The target is a PspA-associated domain-containing protein from Actinomycetes.

Target sequence: MIVRILGEGQWRIDDAVRAELNSLDDEVEAAVRADDSERLGVALSRLHDRVRAIGAELPLDELADSDLILPETDASLAEVRALLSESGEGLIPD

Starting minibinder sequence: NPPSKHYSVKETVELIEEKLKEVGGELAEKIINLYKELAENPTPKLMLQAIVLVDQLFQPKGIDVSFLQQKKAIMEIVERIRNQ

Folding the sequences together gives this model.
């Protein structure tokens, strides 16, 4: 699975370790549901940190089709809602 | 020198066009072909792919345009193609 963090780059995430992201993704969705911008910022920061920690970063010049797009850490509630609407499965699919 | 979060749609379109000329090659060809596909069949999947490639254009960094601003800019470029 290839994940892009907008404005940063792309990481390859092994399917065997993807489950570690599910609870962080649940927290992002919970923050959006609660309409809580500060909670969203914290949840996105934790999700980004974990993606960077467990993922293998792709070279900047590599052309790869991303399976997922994560918004910036300071994305608004409206931006995250729009991205969730486009993806249809939450930020991290099961 | 505007902050990345304050790019207008017009400014974002201009940045995309400038970077396409500057970078060229395989990435620029992929983006141009994807705009033509979007003009024919504007699906969410194609839009997300276009955003990925445009974000790649903005590397190595310094250009930080939100998801919504990128989407709006790509839609404007696609409409220009549809009106040709």
């Amino acid at each position: 699975m290839i994940v892009r963090i907008l404005g940063e780059g792309q990481w390859r995430i092994d399917d065997a370790v993807r489950a570690e992201l599910n609870s962080l993704d649940d927290e992002v969705e919970a923050a959006v549901r609660a309409d809580d911008s500060e909670r969203l910022g914290v949840a996105l920061s934790r999700l980004h940190d974990r993606v960077r920690a467990i993922g293998a970063e792709l070279p900047l010049d590599e052309l790869a089709d991303s399976d997922l797009i994560l918004p910036e850490t300071d994305a608004s509630l409206a931006e995250v809602r729009a991205l969730l609407s486009e993806s249809g499965e939450g930020l991290i699919p099961d | 020198n505007p902050p990345s979060k304050h790019y207008s749609v017009k400014e974002t379109v201009e940045l995309i066009e400038e970077k396409l000329k500057e970078v060229g090659g395989e990435l620029a060809e992929k983006i141009i072909n994807l705009y033509k596909e979007l003009a024919e069949n504007p699906t969410p999947k194609l839009m997300l792919q276009a955003i990925v490639l445009v974000d790649q254009l903005f590397q190595p960094k310094g250009i930080d345009v939100s998801f919504l601003q990128q989407k709006k800019a790509i839609m404007e470029i696609v409409e220009r193609i549809r009106n040709q």

All structures here are models, and the effects on binding are computed estimates that no experiment has tested.

The first mutant changes binder glutamine 59 to leucine, and predicted affinity rises. Gln59, in the binder's third helix, only grazes target Gly7, Glu8 and Leu60, whereas leucine rests against all of them. A nonpolar side chain probably covers the exposed glycine backbone and neighboring carbon atoms better than an amide does. Although some packing elsewhere is lost, this mutant becomes the parent sequence.

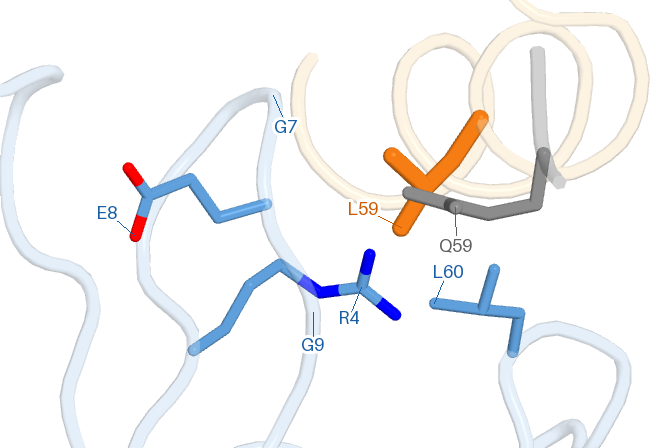
Glutamine 59 to leucine beside target Gly7, Glu8 and Leu60, with the old side chain in gray, the new one in orange and target residues in blue. Dashes in these pictures mark polar contacts in a single prediction; the text goes by what most predictions agree on, which may be fewer bonds.

Changing glutamine 56 to aspartate together with leucine 59 to isoleucine gives a predicted loss. In the parent, Gln56 hydrogen bonds to target Arg4 and the backbone of target Leu60. Aspartate is shorter and cannot donate a hydrogen bond, while isoleucine branches closer to the helix backbone than leucine. Either could matter, but the mutant cannot be placed reliably on the target.

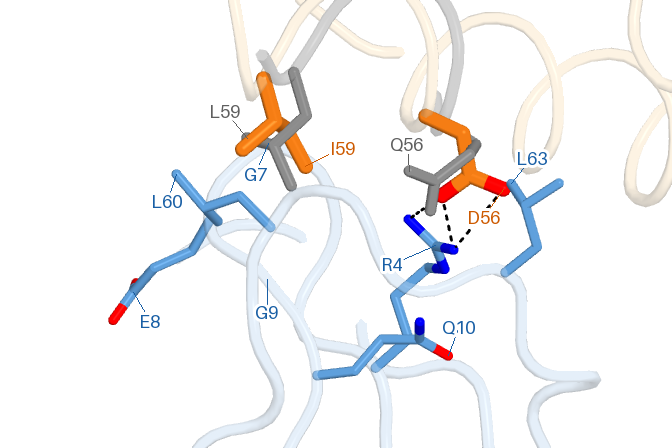
Glutamine 56 to aspartate and leucine 59 to isoleucine, with target Arg4, Gly7, Glu8 and Leu60.

The next mutant combines lysine 5 to glutamine, leucine 27 to alanine, leucine 48 to phenylalanine and leucine 68 to lysine. Predicted affinity falls sharply. The mutations remove Lys5's salt bridges to target Glu72 and Asp74, and replace the leucines that lie against target Ile69 (Leu48) and target Ala78 and Glu79 (Leu68). Leu27 only brushes the target. No dependable binding arrangement emerges, and the loss cannot be assigned to one mutation.

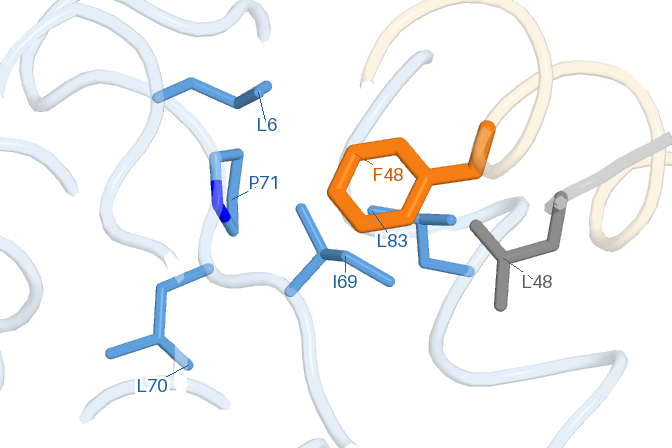
Leucine 48 to phenylalanine near target Leu6, Ile69 and Leu83.

With aspartate 64 to glutamate and phenylalanine 67 to leucine, predicted affinity is essentially unchanged. Asp64, in a binder loop, sits near the like charge of target Glu72, while glutamate makes no lasting contact. Leu67, in the fourth helix, keeps the ring's contacts with target Glu79 and Leu83 but loses Leu6 and Ala82. Reduced repulsion may offset reduced packing. The parent sequence is retained.

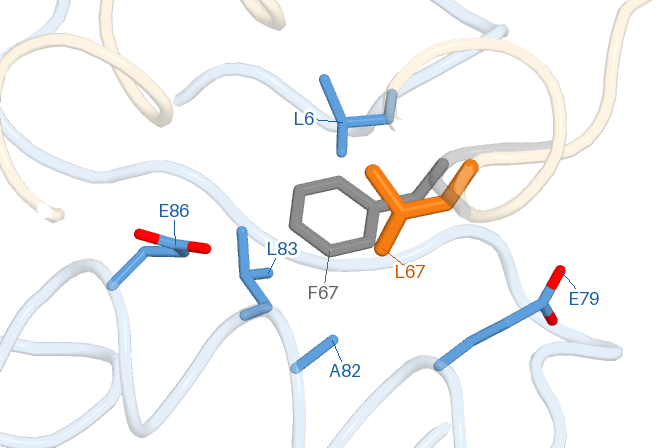
Phenylalanine 67 to leucine among target Leu6, Glu79, Ala82 and Leu83.

Mutating leucine 48 to tryptophan is predicted to destabilize the complex. From the third helix, the larger side chain reaches beyond target Ile69 to Leu83, Glu86, Ser87 and Leu91. However, binder Ser66 loses its hydrogen bond to target Glu79, and binder Leu68 leaves target Ala78. The bulky ring may win its contacts at the expense of the fit nearby.

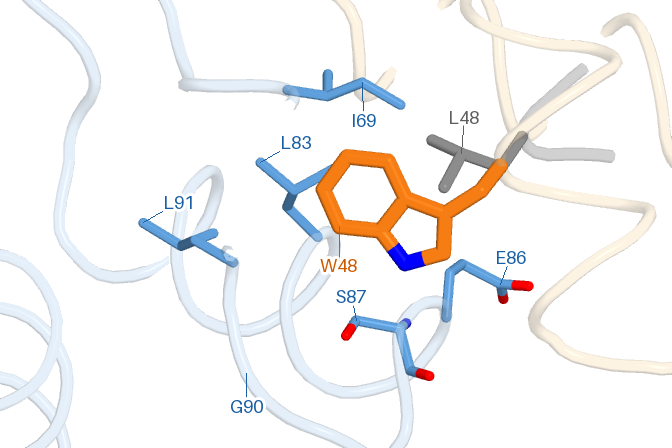
Leucine 48 to tryptophan, with target Ile69, Leu83, Glu86, Ser87 and Leu91.

Leucine 68 to arginine lowers predicted affinity. The leucine, in the fourth helix, lies against target Ala78 and Glu79. Arginine could in principle pair with that glutamate, but the model finds no trustworthy placement for the mutant. The site seems to prefer nonpolar packing to a long, charged side chain.

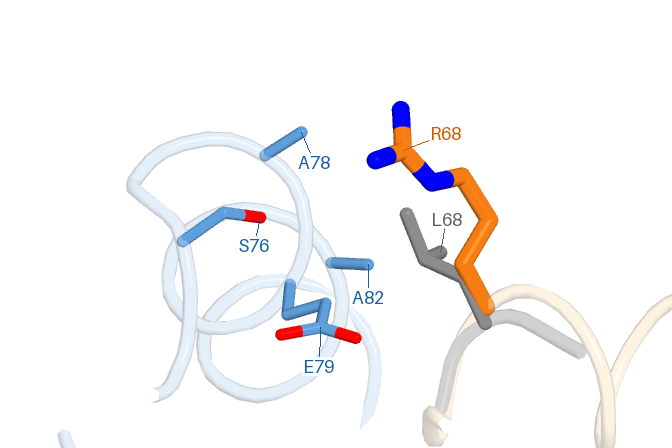
Leucine 68 to arginine, laid onto the parent's pose beside target Ala78 and Glu79.

Glutamine 56 to histidine makes little difference to predicted affinity. The glutamine's hydrogen bonds give way to ring packing against the target loop of Asp61, Glu62 and Leu63, and binder Leu53 and Pro60 gain contacts with target Leu63 and Leu60, respectively. The exchange appears roughly even, and the parent keeps Gln56.

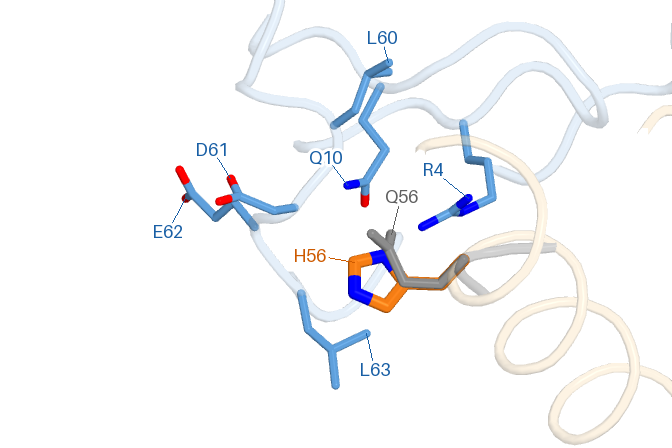
Glutamine 56 to histidine, with target Arg4 and the stretch from Leu60 to Leu63.

Together, lysine 5 to tyrosine, valine 52 to aspartate, valine 65 to tyrosine and serine 66 to lysine produce a large predicted loss. Lys5's salt bridges are removed, and the serine that hydrogen bonds to target Glu79 is replaced. A charge also takes the place of Val52, which sits against target Arg4 and Ile69, and burying it could be costly. With the mutant's position on the target uncertain, the cause remains open.

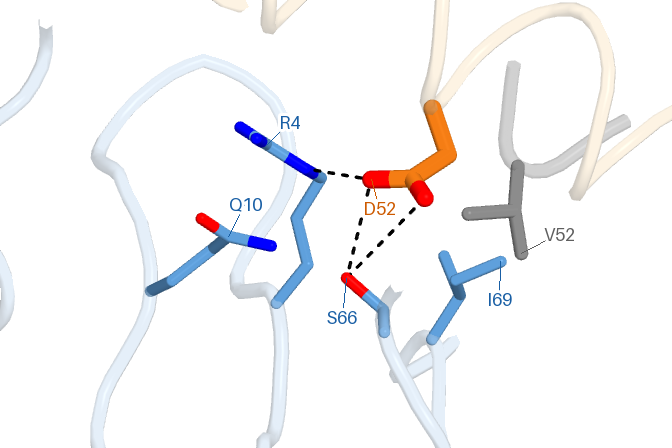
Valine 52 to aspartate near target Arg4, Gln10, Ser66 and Ile69.

Lengthening aspartate 55 to glutamate causes predicted affinity to fall. Both residues, in the third helix, form a salt bridge with target Arg4, touch Leu6 and hydrogen bond to the Gly7 backbone. Despite some new contacts elsewhere, neighboring binder Gln56 loses its hydrogen bonds and binder Lys5 loses its salt bridge to target Asp74. The extra methylene probably preserves the local interactions only by displacing others.

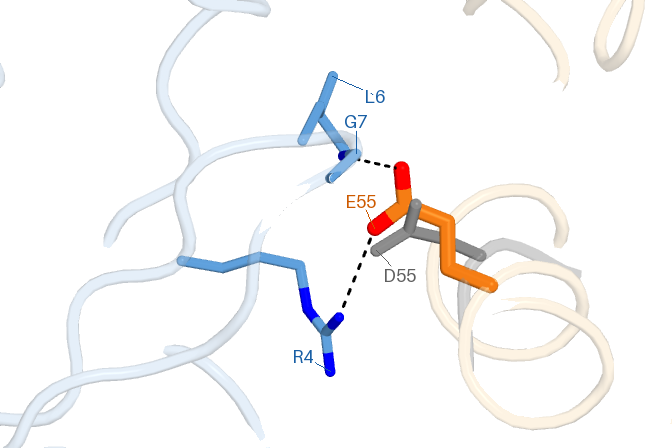
Aspartate 55 to glutamate, with target Arg4, Leu6 and Gly7.

A mutant carrying proline 44 to aspartate, valine 52 to tyrosine, leucine 59 to serine and serine 66 to histidine is predicted to destabilize the complex severely. Aspartate replaces a residue that touches negatively charged target Glu86, tyrosine may crowd target Arg4 and Ile69, and serine offers little of Leu59's nonpolar surface. These remain possibilities, since the modeled complex is too uncertain to interpret.

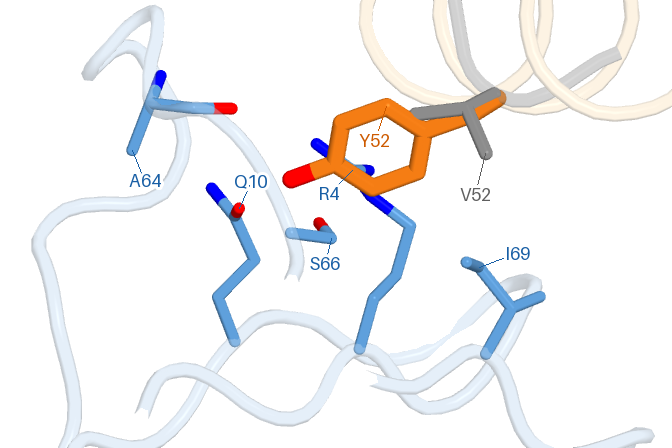
Valine 52 to tyrosine, laid onto the parent's pose near target Arg4 and Ile69.

Proline 3 to glutamate is predicted to be about neutral. Neither residue, in the binder's N-terminal loop, stays in contact with the target. A few interactions change elsewhere, with no clear net effect, and the mutation is not kept.

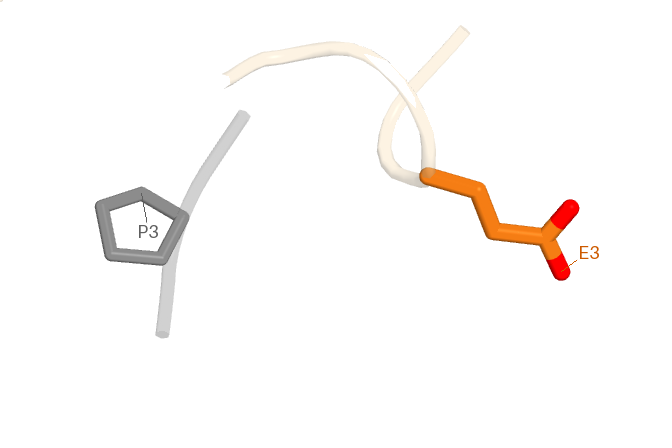
Proline 3 to glutamate, with the old binder laid onto the new pose and no target residue close enough to draw.

The following mutant brings together lysine 10 to glutamate, proline 44 to glutamate, valine 52 to asparagine and glutamine 56 to asparagine. The result is a predicted loss. Asn52 gains hydrogen bonds to target Arg4, Gln10, Ser66 and the Ala64 backbone. However, Glu44 puts a negative charge beside target Glu86, and the shorter Asn56 keeps its bond to target Arg4 but misses the Leu60 backbone. Position 10 stays out of contact. The costs may mask a useful asparagine at 52, though this mutant cannot separate the effects.

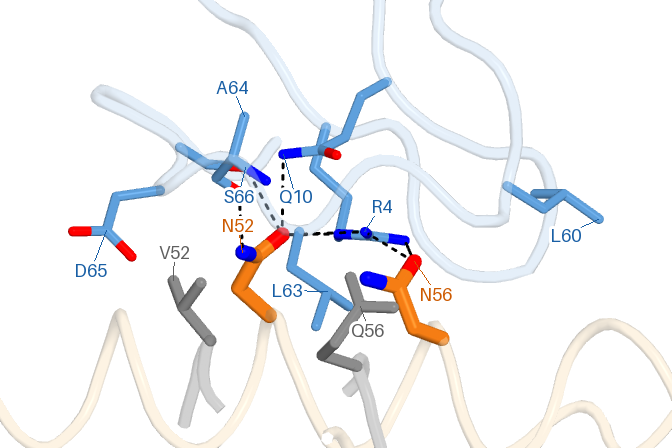
Valine 52 to asparagine and glutamine 56 to asparagine, with target Arg4, Gln10, Leu60, Ala64 and Ser66.

For aspartate 55 to isoleucine, predicted affinity drops steeply. Isoleucine can supply neither the salt bridge to target Arg4 nor the hydrogen bond to the Gly7 backbone, and the mutant settles into no convincing complex. Taken with the glutamate result, this suggests that the site needs both a carboxylate and aspartate's short reach.

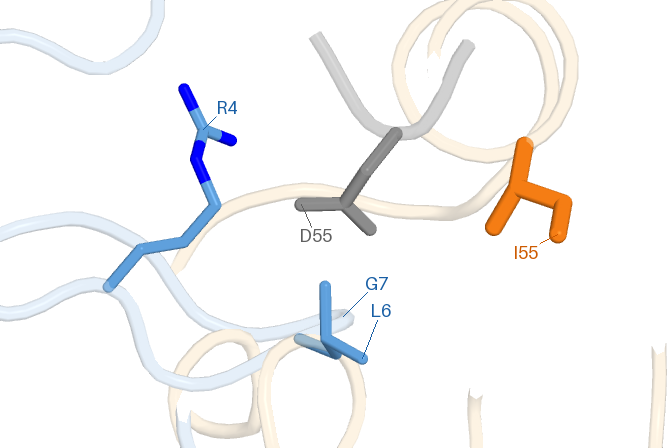
Aspartate 55 to isoleucine, laid onto the parent's pose beside target Arg4, Leu6 and Gly7.

Proline 44 to serine yields a predicted gain. At the start of the third helix, proline merely rests against target Glu86, while serine keeps that contact and adds a hydrogen bond. Binder Leu48, Ile51 and Val52 also gain packing. A small, neutral hydrogen bond donor plausibly suits this acidic neighbor better than the carboxylates tried earlier. Ser44 joins Leu59 in the parent sequence.

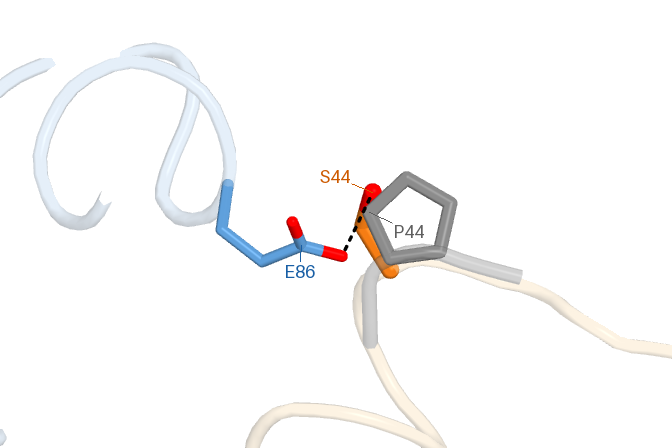
Proline 44 to serine beside target Glu86.

When leucine 59 is changed to threonine, predicted affinity falls. Leucine now spans target Gly7, Glu8, Gly9 and Leu60, but threonine reaches only Glu8, and binder Gln56 loses hydrogen bonds as well. The position appears to need leucine's combination of length and nonpolar surface.

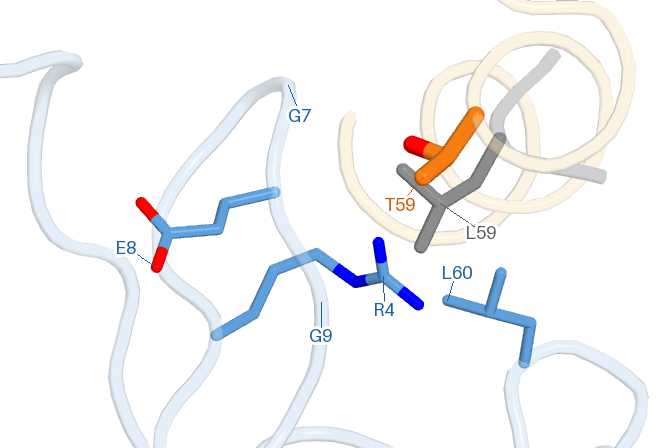
Leucine 59 to threonine, with target Gly7, Glu8, Gly9 and Leu60.

Combining valine 52 to asparagine, glutamine 56 to histidine, leucine 68 to phenylalanine and glutamine 70 to methionine is predicted to stabilize the complex. The binder shifts on the target. Asn52 again hydrogen bonds to target Arg4, Gln10, Ser66 and the Ala64 backbone, while His56 trades the glutamine's bonds for packing on target Asp61 and Leu63. Asn52 may thus take over the polar role at Arg4 and Gln10.

Leu68 touched target Glu79 and Ala82, whereas Phe68 spreads across Pro71, Glu72, Ala75, Glu79, Val80 and Leu83 and hydrogen bonds to Glu72 through its backbone. Met70 only skims target Leu6. The gain belongs to the set, and all four mutations enter the parent sequence.

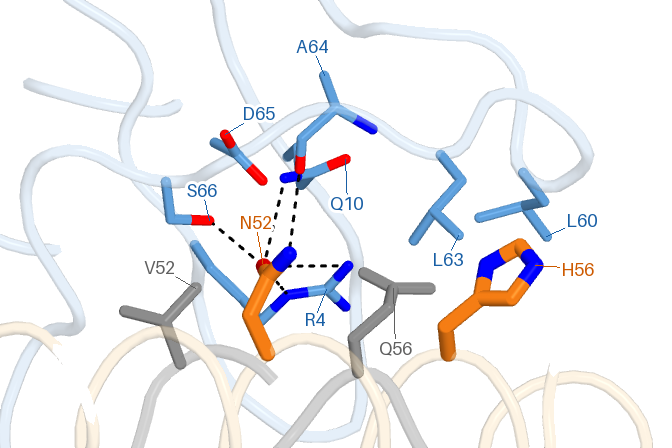
Valine 52 to asparagine and glutamine 56 to histidine, with target Arg4, Gln10, Leu63, Ala64 and Ser66.

With proline 42 to tyrosine and aspartate 64 to tyrosine, predicted affinity rises strongly. Both positions lie in binder loops. Pro42 had no persistent contact, but Tyr42 lies against target Glu86. Tyr64 covers target Leu6 as well as the Gly7 that aspartate touched, and removes a negative charge facing an acidic target. Binder Ser44 now touches Glu86 without hydrogen bonding to it. The rings probably help by burying more surface, although their shares are unknown. Both are carried forward.

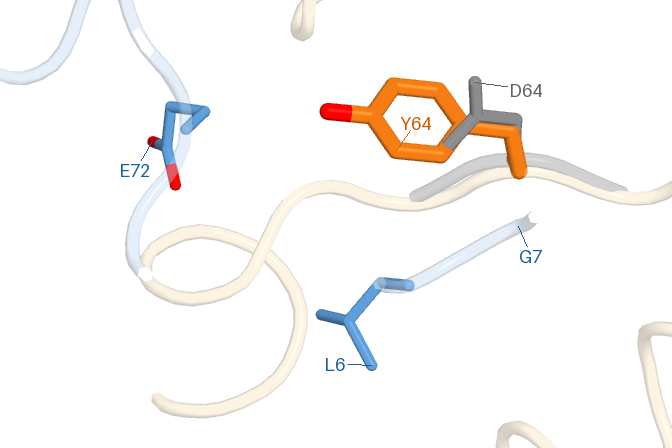
Aspartate 64 to tyrosine, with target Leu6, Gly7 and Glu72.

Reverting phenylalanine 68 to leucine brings a predicted loss. Of the broad patch beneath the ring, leucine retains only target Glu79, and the hydrogen bonds from its own backbone and from binder Ser66 to target Glu72 disappear. This single mutation isolates a contribution from Phe68 in the current parent, most likely through its wide nonpolar face.

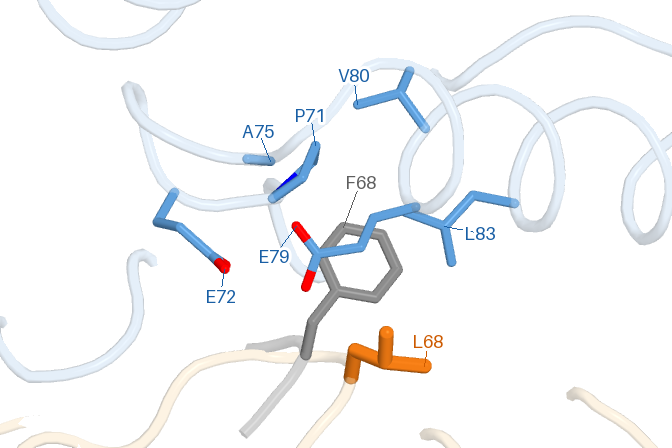
Phenylalanine 68 to leucine, with target Pro71, Glu72, Ala75, Glu79, Val80 and Leu83.

Leucine 53 to phenylalanine, paired with histidine 56 to phenylalanine, is predicted to destabilize the complex. The new rings reach the same target residues as before, Leu63 from position 53 and Asp61 and Leu63 from position 56. Elsewhere, binder Ile51, Ser66 and Phe67 lose contacts with target Leu6, Glu72 and Pro71, respectively. The added bulk may disturb the fit without finding new partners, and the parent sequence stands.

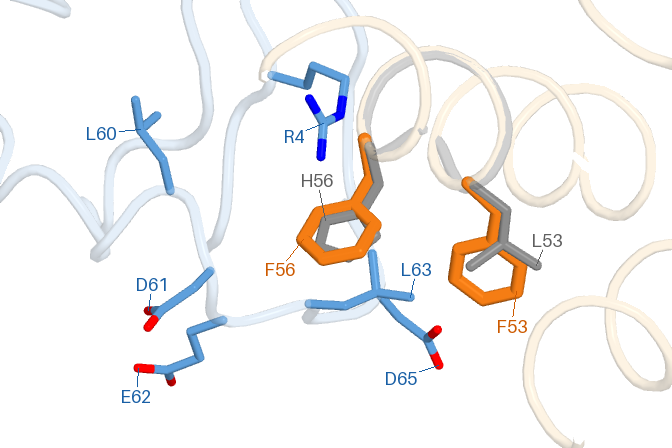
Leucine 53 to phenylalanine and histidine 56 to phenylalanine, with target Asp61, Glu62 and Leu63.

The best design overall is therefore the mutant that introduced Tyr42 and Tyr64, which also carries Ser44, Asn52, His56, Leu59, Phe68 and Met70. Its interface is modeled with confidence, and its predicted affinity is far above that of the starting binder.

Final sequence: NPPSKHYSVKETVELIEEKLKEVGGELAEKIINLYKELAENYTSKLMLQAINLVDHLFLPKGIYVSFFQMKKAIMEIVERIRNQ

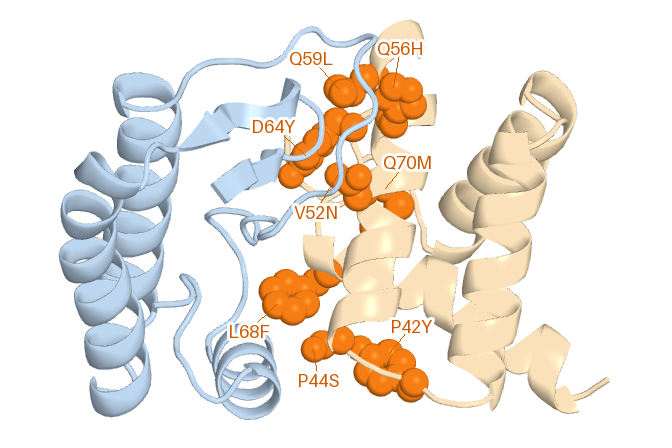
The whole final complex, with the target in pale blue, the binder in pale orange and side chains that differ from the start as orange spheres.

Against this target, the predictions favor a polar center surrounded by well-fitted nonpolar and aromatic side chains. At the center, binder position 55 calls for aspartate, which engages target Arg4 and the Gly7 backbone. Asn52 adds hydrogen bonds to target Arg4, Gln10 and Ser66, though it is never tested alone, and position 56 accepts glutamine or histidine. Around them, the models favor leucine at 59 over target Gly7 and Glu8, leucine at 48 against target Ile69, and phenylalanine at 68 between target Pro71 and Leu83. Binder Ile51 and Phe67 also cover target Leu6 and Ile69. At the edges, serine suits position 44, and tyrosines at 42 and 64 are favored as a pair, while binder Lys71 and Lys72 form salt bridges with target Glu86 and Glu79.

The predictions disfavor a longer or nonpolar residue at 55, a short polar one at 59, tryptophan at 48, arginine at 68, and phenylalanines at 53 and 56 together. Acidic residues facing target Glu86 also look unpromising, although they appear only in combined mutants. Larger side chains seem to pay when they cover new target surface and leave the surrounding fit intact.